A minibinder against UDP-N-acetylglucosamine kinase

The starting design is an 83-residue helical minibinder that lays its first and third helices against UDP-N-acetylglucosamine kinase from the Patescibacteria group.

Target sequence, possibly a single domain: MKLIVLNGSPAAGKSTLAEKLHQDLPMSLLADVDSWRKLISGWRENREKSLKYAYTFTVAAVDAYLQTGNSVIVDKAILSDDSVIDTILSSGKKYGAEVFEFILTAKKDTIIKRAAQRGFHKNGLLTADRVIELWEITQKLIRKRSSAIIIDTSTLDPKEVYQKIRAIIL

Starting binder: SSRQIRQSLLRAMENLKEKFRELNSNEELVAEFARIADEALERARAIAAEADASGDEDDEEADDRMVLIVAEVIRAYVLFQAQ

Co-folded model of the target and the binder:
Amino acid sequence: MKLIVLNGSPAAGKSTLAEKLHQDLPMSLLADVDSWRKLISGWRENREKSLKYAYTFTVAAVDAYLQTGNSVIVDKAILSDDSVIDTILSSGKKYGAEVFEFILTAKKDTIIKRAAQRGFHKNGLLTADRVIELWEITQKLIRKRSSAIIIDTSTLDPKEVYQKIRAIIL
Amino acid sequence: SSRQIRQSLLRAMENLKEKFRELNSNEELVAEFARIADEALERARAIAAEADASGDEDDEEADDRMVLIVAEVIRAYVLFQAQ
């Protein structure tokens, strides 16, 4: 039984990794924090509150599913609330799961190039400036989360990233 | 608004109750989850009614209390689905 927390900047390869892990861990739950935000009417006008509540719902679902003896993958682009992270990790330890915290990153120029290839949202939430801001937040997380395993994806394709993570968790 | 948020939280619990019924054929398990959800809804409705009566549009304490009740229902849903 495994608890895997995936954190990191957008365009670092995290979503592809989360999908592969979910496919390869039988009966695993992919806990997508943002799916809970959409249950709240008006979440776009209440971004901070809806995220706070989505974290609360995620914590409850993760704790309950680990209690059943099955693996959980927590996926959030930037998970910057240490209290939420530590509560999730504590749930894994409480039920005897192998606990892994990963921070996926890459060099700044690589992140910008990858995000540009996927397309910046002119009318959306992800702009070039926002990508840089999120990359900077990720660097602060790396310094703060001393127990996290840092995965630099700058020179790795998605298969190589998965193989590296798989070698650590299996 | 806070009132709209509180109504969405009530709706989320009702939706979880209905979804559990749709996905499960065990009548005893469905009835027990429905009982848990209905008790949670009763508590949450009381909080919402109290907040509405006070006239405070931004009763953050009431919202936080209701969010914890929703979390209880989510936990029960996950545990019951695993059975």
């Amino acid at each position: 039984m495994k608890l895997i927390v995936l954190n990191g900047s957008p365009a670092a390869g995290k979503s592809t990794l989360a999908e592969k892990l979910h496919q390869d861990l039988p009966m695993s739950l992919l806990a997508d924090v943002d799916s809970w935000r959409k249950l709240i009417s008006g979440w776009r006008e209440n971004r901070e509150k809806s995220l706070k509540y989505a974290y609360t719902f995620t914590v409850a679902a993760v704790d309950a599913y680990l209690q059943t003896g099955n693996s959980v993958i927590v996926d959030k682009a930037i998970l910057s609330d240490d209290s939420v992270i530590d509560t999730i990790l504590s749930s894994g330890k409480k039920y005897g799961a192998e606990v892994f915290e990963f921070i996926l990153t890459a060099k700044k120029d690589t992140i910008i190039k990858r995000a540009a290839q996927r397309g910046f949202h002119k009318n959306g939430l992800l702009t070039a400036d926002r990508v840089i801001e999120l990359w900077e937040i990720t660097q602060k997380l790396i310094r703060k989360r001393s127990s996290a395993i840092i995965i630099d994806t700058s020179t790795l394709d998605p298969k190589e990233v998965y193989q590296k993570i798989r070698a650590i968790i299996l | 608004s806070s009132r709209q948020i509180r109504q969405s939280l009530l709706r989320a619990m009702e939706n979880l109750k209905e979804k559990f019924r749709e996905l499960n054929s065990n009548e005893e398990l469905v009835a027990e989850f429905a009982r848990i959800a209905d008790e949670a809804l009763e508590r949450a409705r009381a909080i919402a009614a109290e907040a509405d009566a006070s006239g405070d549009e931004d009763d953050e304490e009431a919202d936080d209390r209701m969010v914890l009740i929703v979390a209880e229902v989510i936990r029960a849903y996950v545990l019951f689905q695993a059975q």

On the binder's third helix, Val67, Val70, Ile74 and Val78 cover a hydrophobic target surface that includes Trp36, Tyr53, Phe57, Ala61 and Tyr65. Binder Asp64 and Arg75 form salt bridges with target Lys52 and Asp63. On the first helix, Ser8 hydrogen-bonds to the backbone of target Ser41.

All structures and all judgments about binding here are computed, not measured. Each candidate mutates the template, the best binder so far, and is compared with it.

The first candidate changes Ile5, which grazes target Ile40, Asn46, Lys49 and Tyr53, to Leu. It ranks higher and becomes the template. Leu5 settles against target Asn46, perhaps because branching farther from the backbone suits both the helix and this spot.

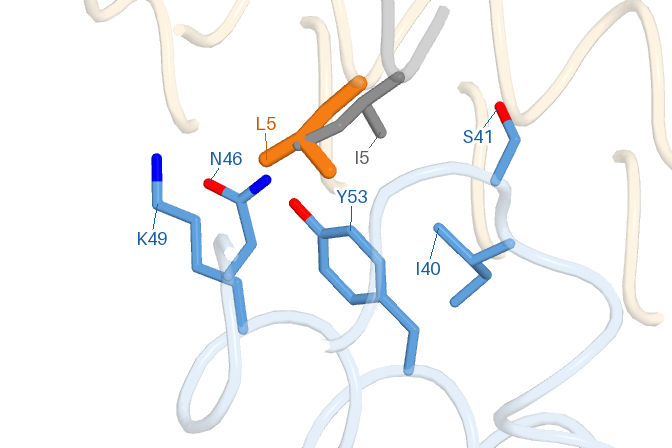
Ile5 to Leu near target Ile40, Asn46, Lys49 and Tyr53, with the old side chain gray, the new one orange and target residues blue. Only one of the repeated predictions is pictured each time, with dashes for its possible hydrogen bonds; the description keeps to bonds found in a majority of the models.

Next, Leu5, resting on target Asn46, becomes His. This is predicted to be severely damaging. The binder has no reliable placement, so contacts cannot explain the result, though a polar ring may fit poorly where an aliphatic chain sat.

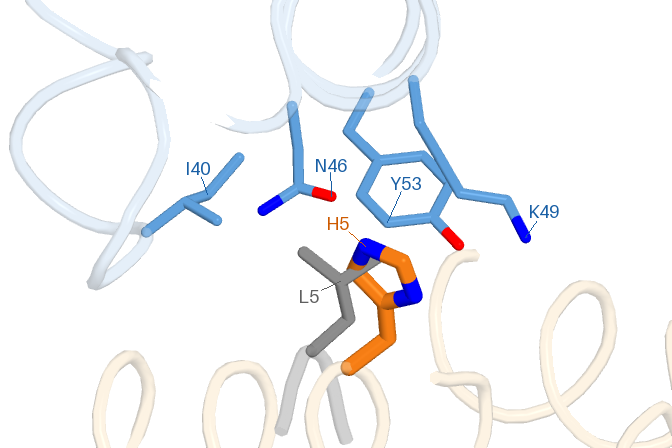
Leu5 to His, with target Ile40, Asn46, Lys49 and Tyr53.

Ser8 to Met, Asp63 to Ser and Asp64 to Thr come together. Ser8 touches target Ile40 and hydrogen-bonds to Ser41, binder Asp63 skims target Lys49 and Tyr53, and Asp64 pairs with target Lys52. The candidate ranks far lower. Its position is uncertain, but crowding at position 8 and lost negative charge are both plausible causes.

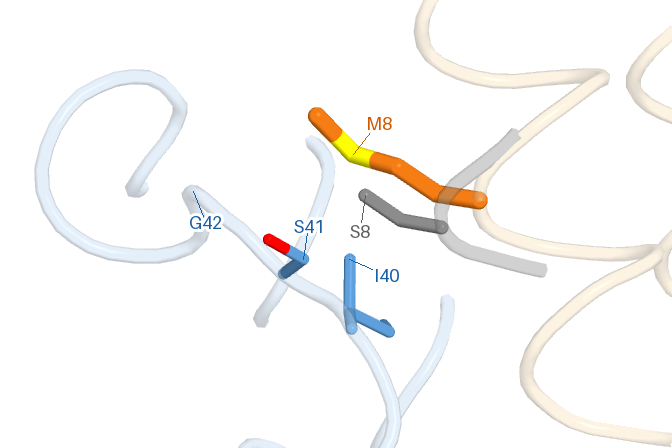
Ser8 to Met beside target Ile40, Ser41 and Gly42.

Asn15, which has no lasting contact with the target, becomes Lys. The mutation is predicted to stabilize the complex and is kept. The longer side chain reaches target Leu39 and, in later models, hydrogen-bonds to its backbone, probably giving the first helix another anchor.

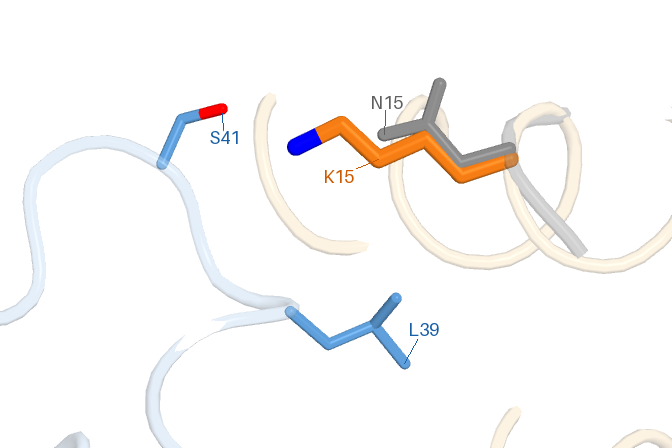
Asn15 to Lys, with target Leu39 and Ser41.

The next candidate combines Asn24 to Thr and Leu41 to Lys, both off the interface, with Leu79 to Phe, where Leu lies against target Ala64. The set is expected to enhance affinity, and all three mutations enter the template. Phe79 meets target Thr68, binder Arg75 gains contact with target Ala60, and Thr24 and Lys41 stay clear. The ring may extend the covered surface, but its share of the gain is not isolated.

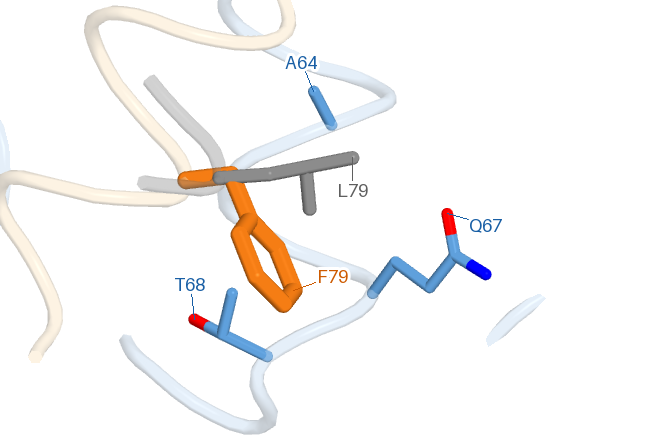
Leu79 to Phe near target Ala64, Gln67 and Thr68.

Leu9 to Ala, Arg11 to Glu and Asp64 to Ser alter residues that, respectively, brush target Tyr53 and Phe57, brush Ser41, and pair with Lys52. Together they are predicted to be harmful. Glu11 stays near target Ser41, but Ala9 and Ser64 lose contact and binder Lys15 loses its backbone hydrogen bond, suggesting that both helices loosen.

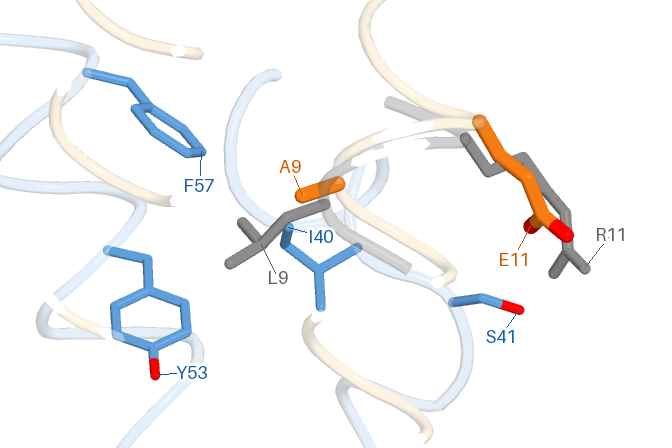
Arg11 to Glu and Leu9 to Ala, with target Ile40, Ser41, Tyr53 and Phe57.

Ser2, free of the target, becomes Asn. The change is predicted to be harmless but brings no gain, and the template stands. Asn2 hydrogen-bonds to target Lys49, an exposed interaction that may be worth little in competition with water.

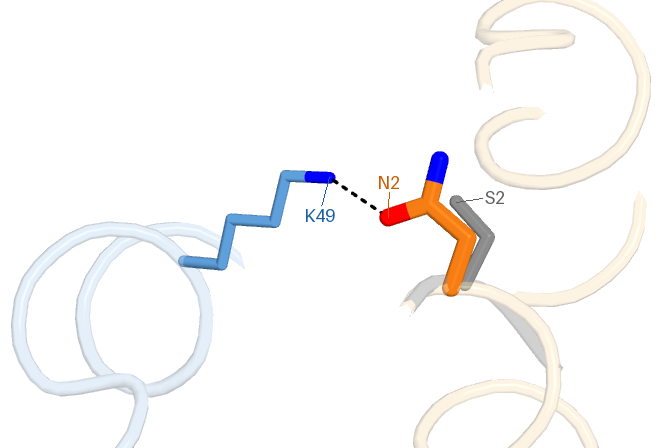
Ser2 to Asn beside target Lys49.

Leu5 to Ala, Asp64 to Phe and Ala82 to Glu follow. In the template, Leu5 leans on target Lys49, Asp64 pairs with Lys52, and Ala82 sits against Tyr65 and Thr68. The combination is expected to reduce affinity sharply. Glu82 adds a hydrogen bond to target Tyr65, but Ala5 makes only glancing contact, Phe64 makes none, and binder Val67 leaves target Phe57. The new bond apparently cannot repay the lost packing and salt bridge.

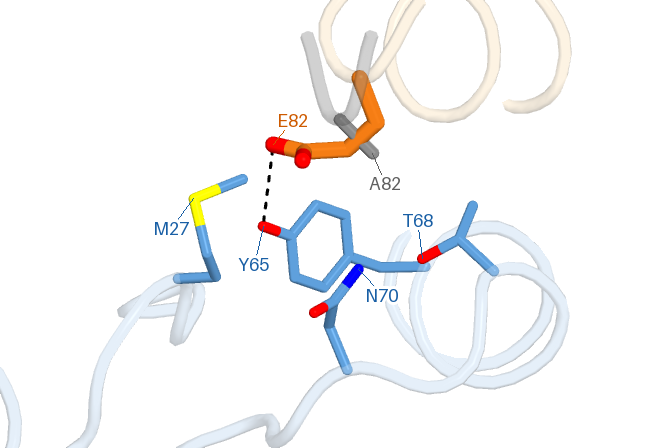
Ala82 to Glu among target Met27, Tyr65, Thr68 and Asn70.

Lys15 to Glu and Leu16 to Ala replace residues touching target Leu39, while Glu60 to Leu replaces one grazing target Lys49. This candidate is predicted to destabilize the complex greatly. Positions 15 and 16 disengage, and binder Ser8 and Ala12 lose their holds on target Ser41 and Leu39. The first helix seems to peel away, outweighing small gains along the third.

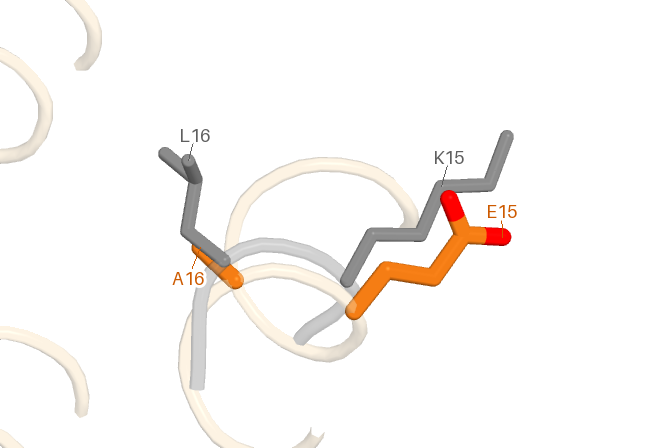
Lys15 to Glu and Leu16 to Ala, with the old binder overlaid on the new pose and no target residue near enough to draw.

Arg75 to Phe, Val78 to Leu and Ala82 to Leu all fall on the third helix. Arg75 pairs with target Asp63, Val78 nestles among target Trp36, Ala61, Ala64 and Tyr65, and Ala82 meets target Tyr65 and Thr68. The result ranks much lower. No dependable binding mode emerges, possibly because a salt bridge disappears while extra bulk enters a close fit.

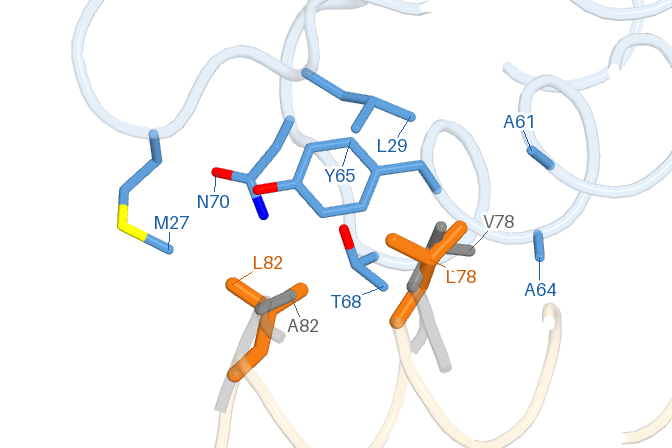
Val78 to Leu and Ala82 to Leu, with target Ala61, Ala64, Tyr65 and Thr68.

Leu5 to Phe, Ser8 to Ala and Lys19 to Pro change residues that contact target Lys49, Ile40 and Ser41, and Leu39, respectively. They are predicted to be damaging. Phe5 spreads across target Ile40, Lys49 and Tyr53, but Ala8 loses the backbone hydrogen bond, and binder positions 15 and 19 release target Leu39. Ala lacks a hydroxyl and Pro disrupts helices, so either could contribute.

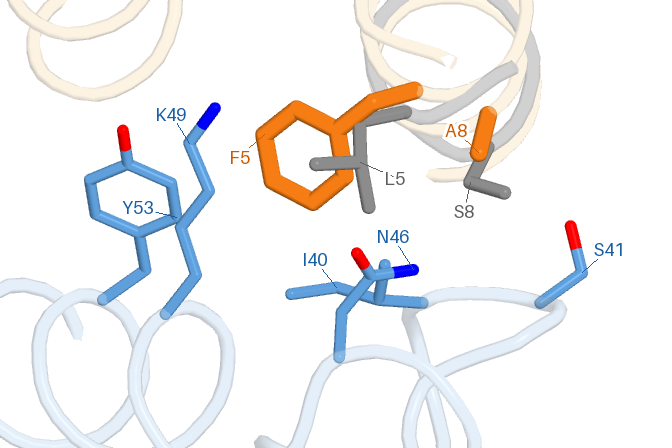
Leu5 to Phe and Ser8 to Ala near target Ile40, Ser41, Lys49 and Tyr53.

Asp58, in a binder loop clear of the target, becomes Gln. The mutation is predicted to be tolerated, without benefit, and is not kept. Gln58 also makes no contact, which likely explains the indifference.

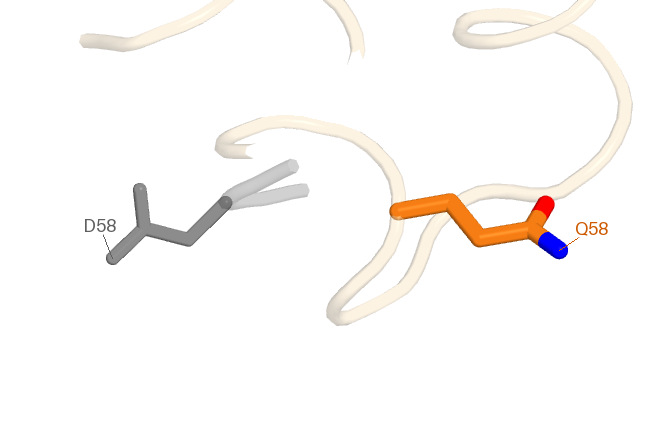
Asp58 to Gln, with the old binder superimposed on the new pose and no target residue within drawing range.

Leu68, in faint contact with target Thr56, becomes Ile. The ranking is essentially unchanged, as is the template. Ile68 drops that contact, which presumably contributes little.

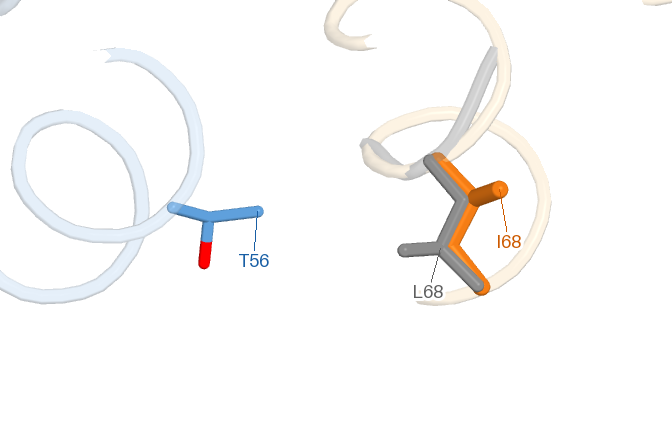
Leu68 to Ile near target Thr56.

Another candidate joins Lys15 to Arg, Asp63 to Val and Phe79 back to Leu. The old residues hold target Leu39, pair with Lys49 and touch Thr68, respectively. The set is predicted to be harmless overall and is not adopted. Arg15 preserves the hold on target Leu39 and adds a hydrogen bond to Ser41, while Val63 meets target Tyr53 and Leu79 returns to target Ala64. These gains may offset the lost salt bridges of binder Asp63 and Asp64.

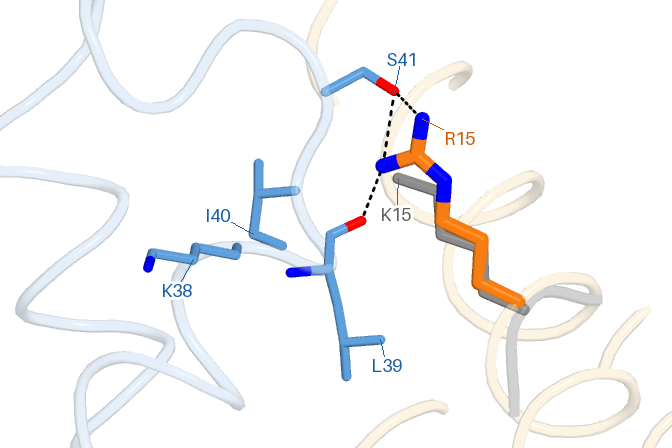
Lys15 to Arg along target Lys38, Leu39, Ile40 and Ser41.

Lys15 to Arg, at the contact with target Leu39, now comes with Leu9 to Glu, at the edge of target Tyr53 and Phe57, and Asp58 to Glu in the free loop. A large reduction in affinity is expected. The model cannot place the binder with any certainty. Since Arg15 and a change at 58 each appear in tolerated candidates, the likeliest cause is Glu9 bringing charge beside aromatic rings.

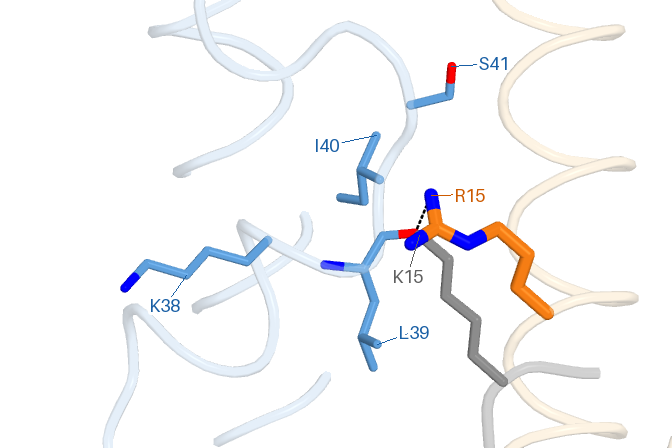
Lys15 to Arg, shown with target Lys38, Leu39, Ile40 and Ser41.

Gln4 to Arg, Leu5 to Glu and Arg75 to His come next. Gln4 makes no contact, Leu5 rests on target Lys49, and Arg75 lies across target Ala60 and Ala64 while pairing with Asp63. The candidate ranks lower. Arg4 stays clear and Glu5 gains a salt bridge to target Lys49, but His75 offers target Asp63 a hydrogen bond in place of a charge pair, and binder Ser8 fits less closely against target Ser41. The new bridge seems insufficient compensation.

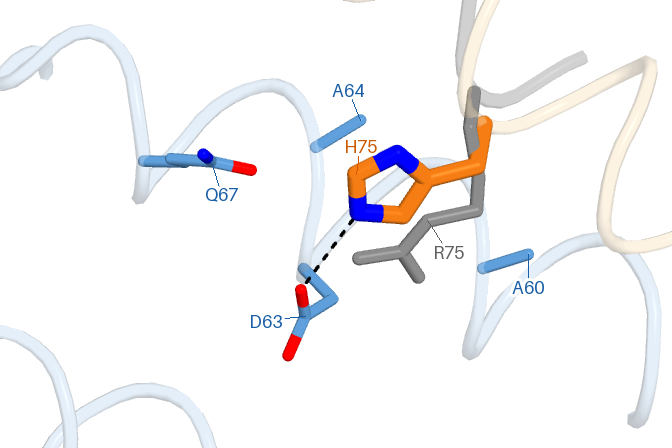
Arg75 to His, with target Ala60, Asp63, Ala64 and Gln67.

Glu60, just within reach of target Lys49, becomes Arg. The reversal is predicted to be tolerated, and the template stays. Arg60 brings positive charge near target Lys52, but water may screen the repulsion at this edge.

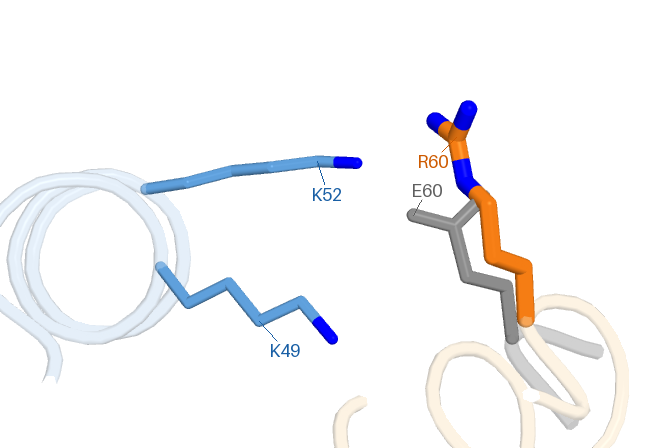
Glu60 to Arg near target Lys49 and Lys52.

Leu9 to Ala and Arg11 to Lys alter light contacts with target Tyr53, Phe57 and Ser41, and Ala82 to Leu alters the residue against target Tyr65 and Thr68. The combination is predicted to be very harmful. Ala9 and Lys11 lose touch, binder Lys15 loses its backbone hydrogen bond, and Leu82 finds no new partners. A loosened first helix and crowding at 82 could both contribute.

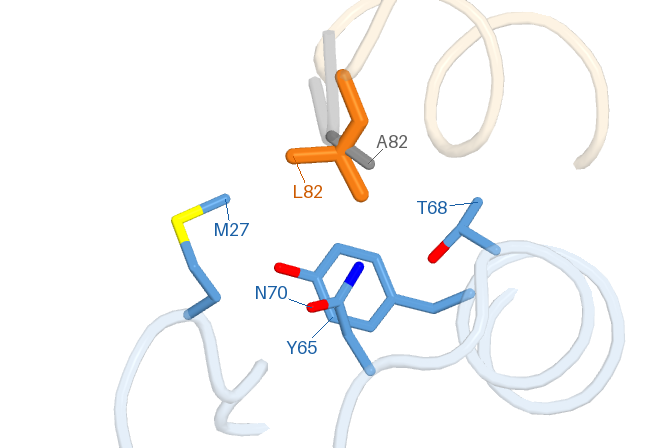
Ala82 to Leu among target Met27, Tyr65, Thr68 and Asn70.

The best design is therefore the fifth candidate, carrying Ile5 to Leu, Asn15 to Lys, Asn24 to Thr, Leu41 to Lys and Leu79 to Phe. It ranks far higher than the start, with a confidently predicted interface.

Final binder: SSRQLRQSLLRAMEKLKEKFRELTSNEELVAEFARIADEAKERARAIAAEADASGDEDDEEADDRMVLIVAEVIRAYVFFQAQ

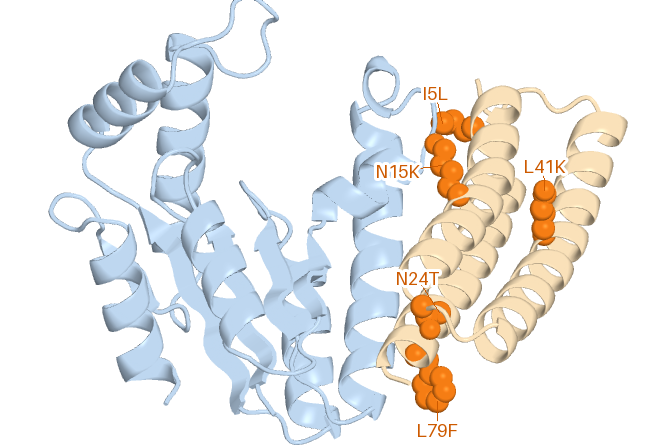
The final complex, with the target pale blue, the binder pale orange and side chains that differ from the start as orange spheres.

The predictions favor a hydrophobic third-helix face, with binder Val67, Val70, Ile74 and Val78 over the target surface around Trp36, Phe57 and Tyr65, although the first three are never varied. Beside it they favor a small residue at 82, Arg75 facing target Asp63, and acidic residues at 63 and 64 facing target Lys49 and Lys52, though new contacts may compensate for those acids. Phe79 fits but is not shown to be essential.

On the first helix, they favor Leu5, a small hydrogen-bonding Ser8, a hydrophobic Leu9, and Lys or possibly Arg at 15, which joins Ala12, Leu16 and Lys19 around target Leu39. They disfavor His at 5 and, on the weaker evidence of combined mutations, charge or truncation at 9, acid at 15, Pro within this helix and extra bulk at 8, 78 or 82. The single mutations at 2, 58, 60 and 68 make little predicted difference.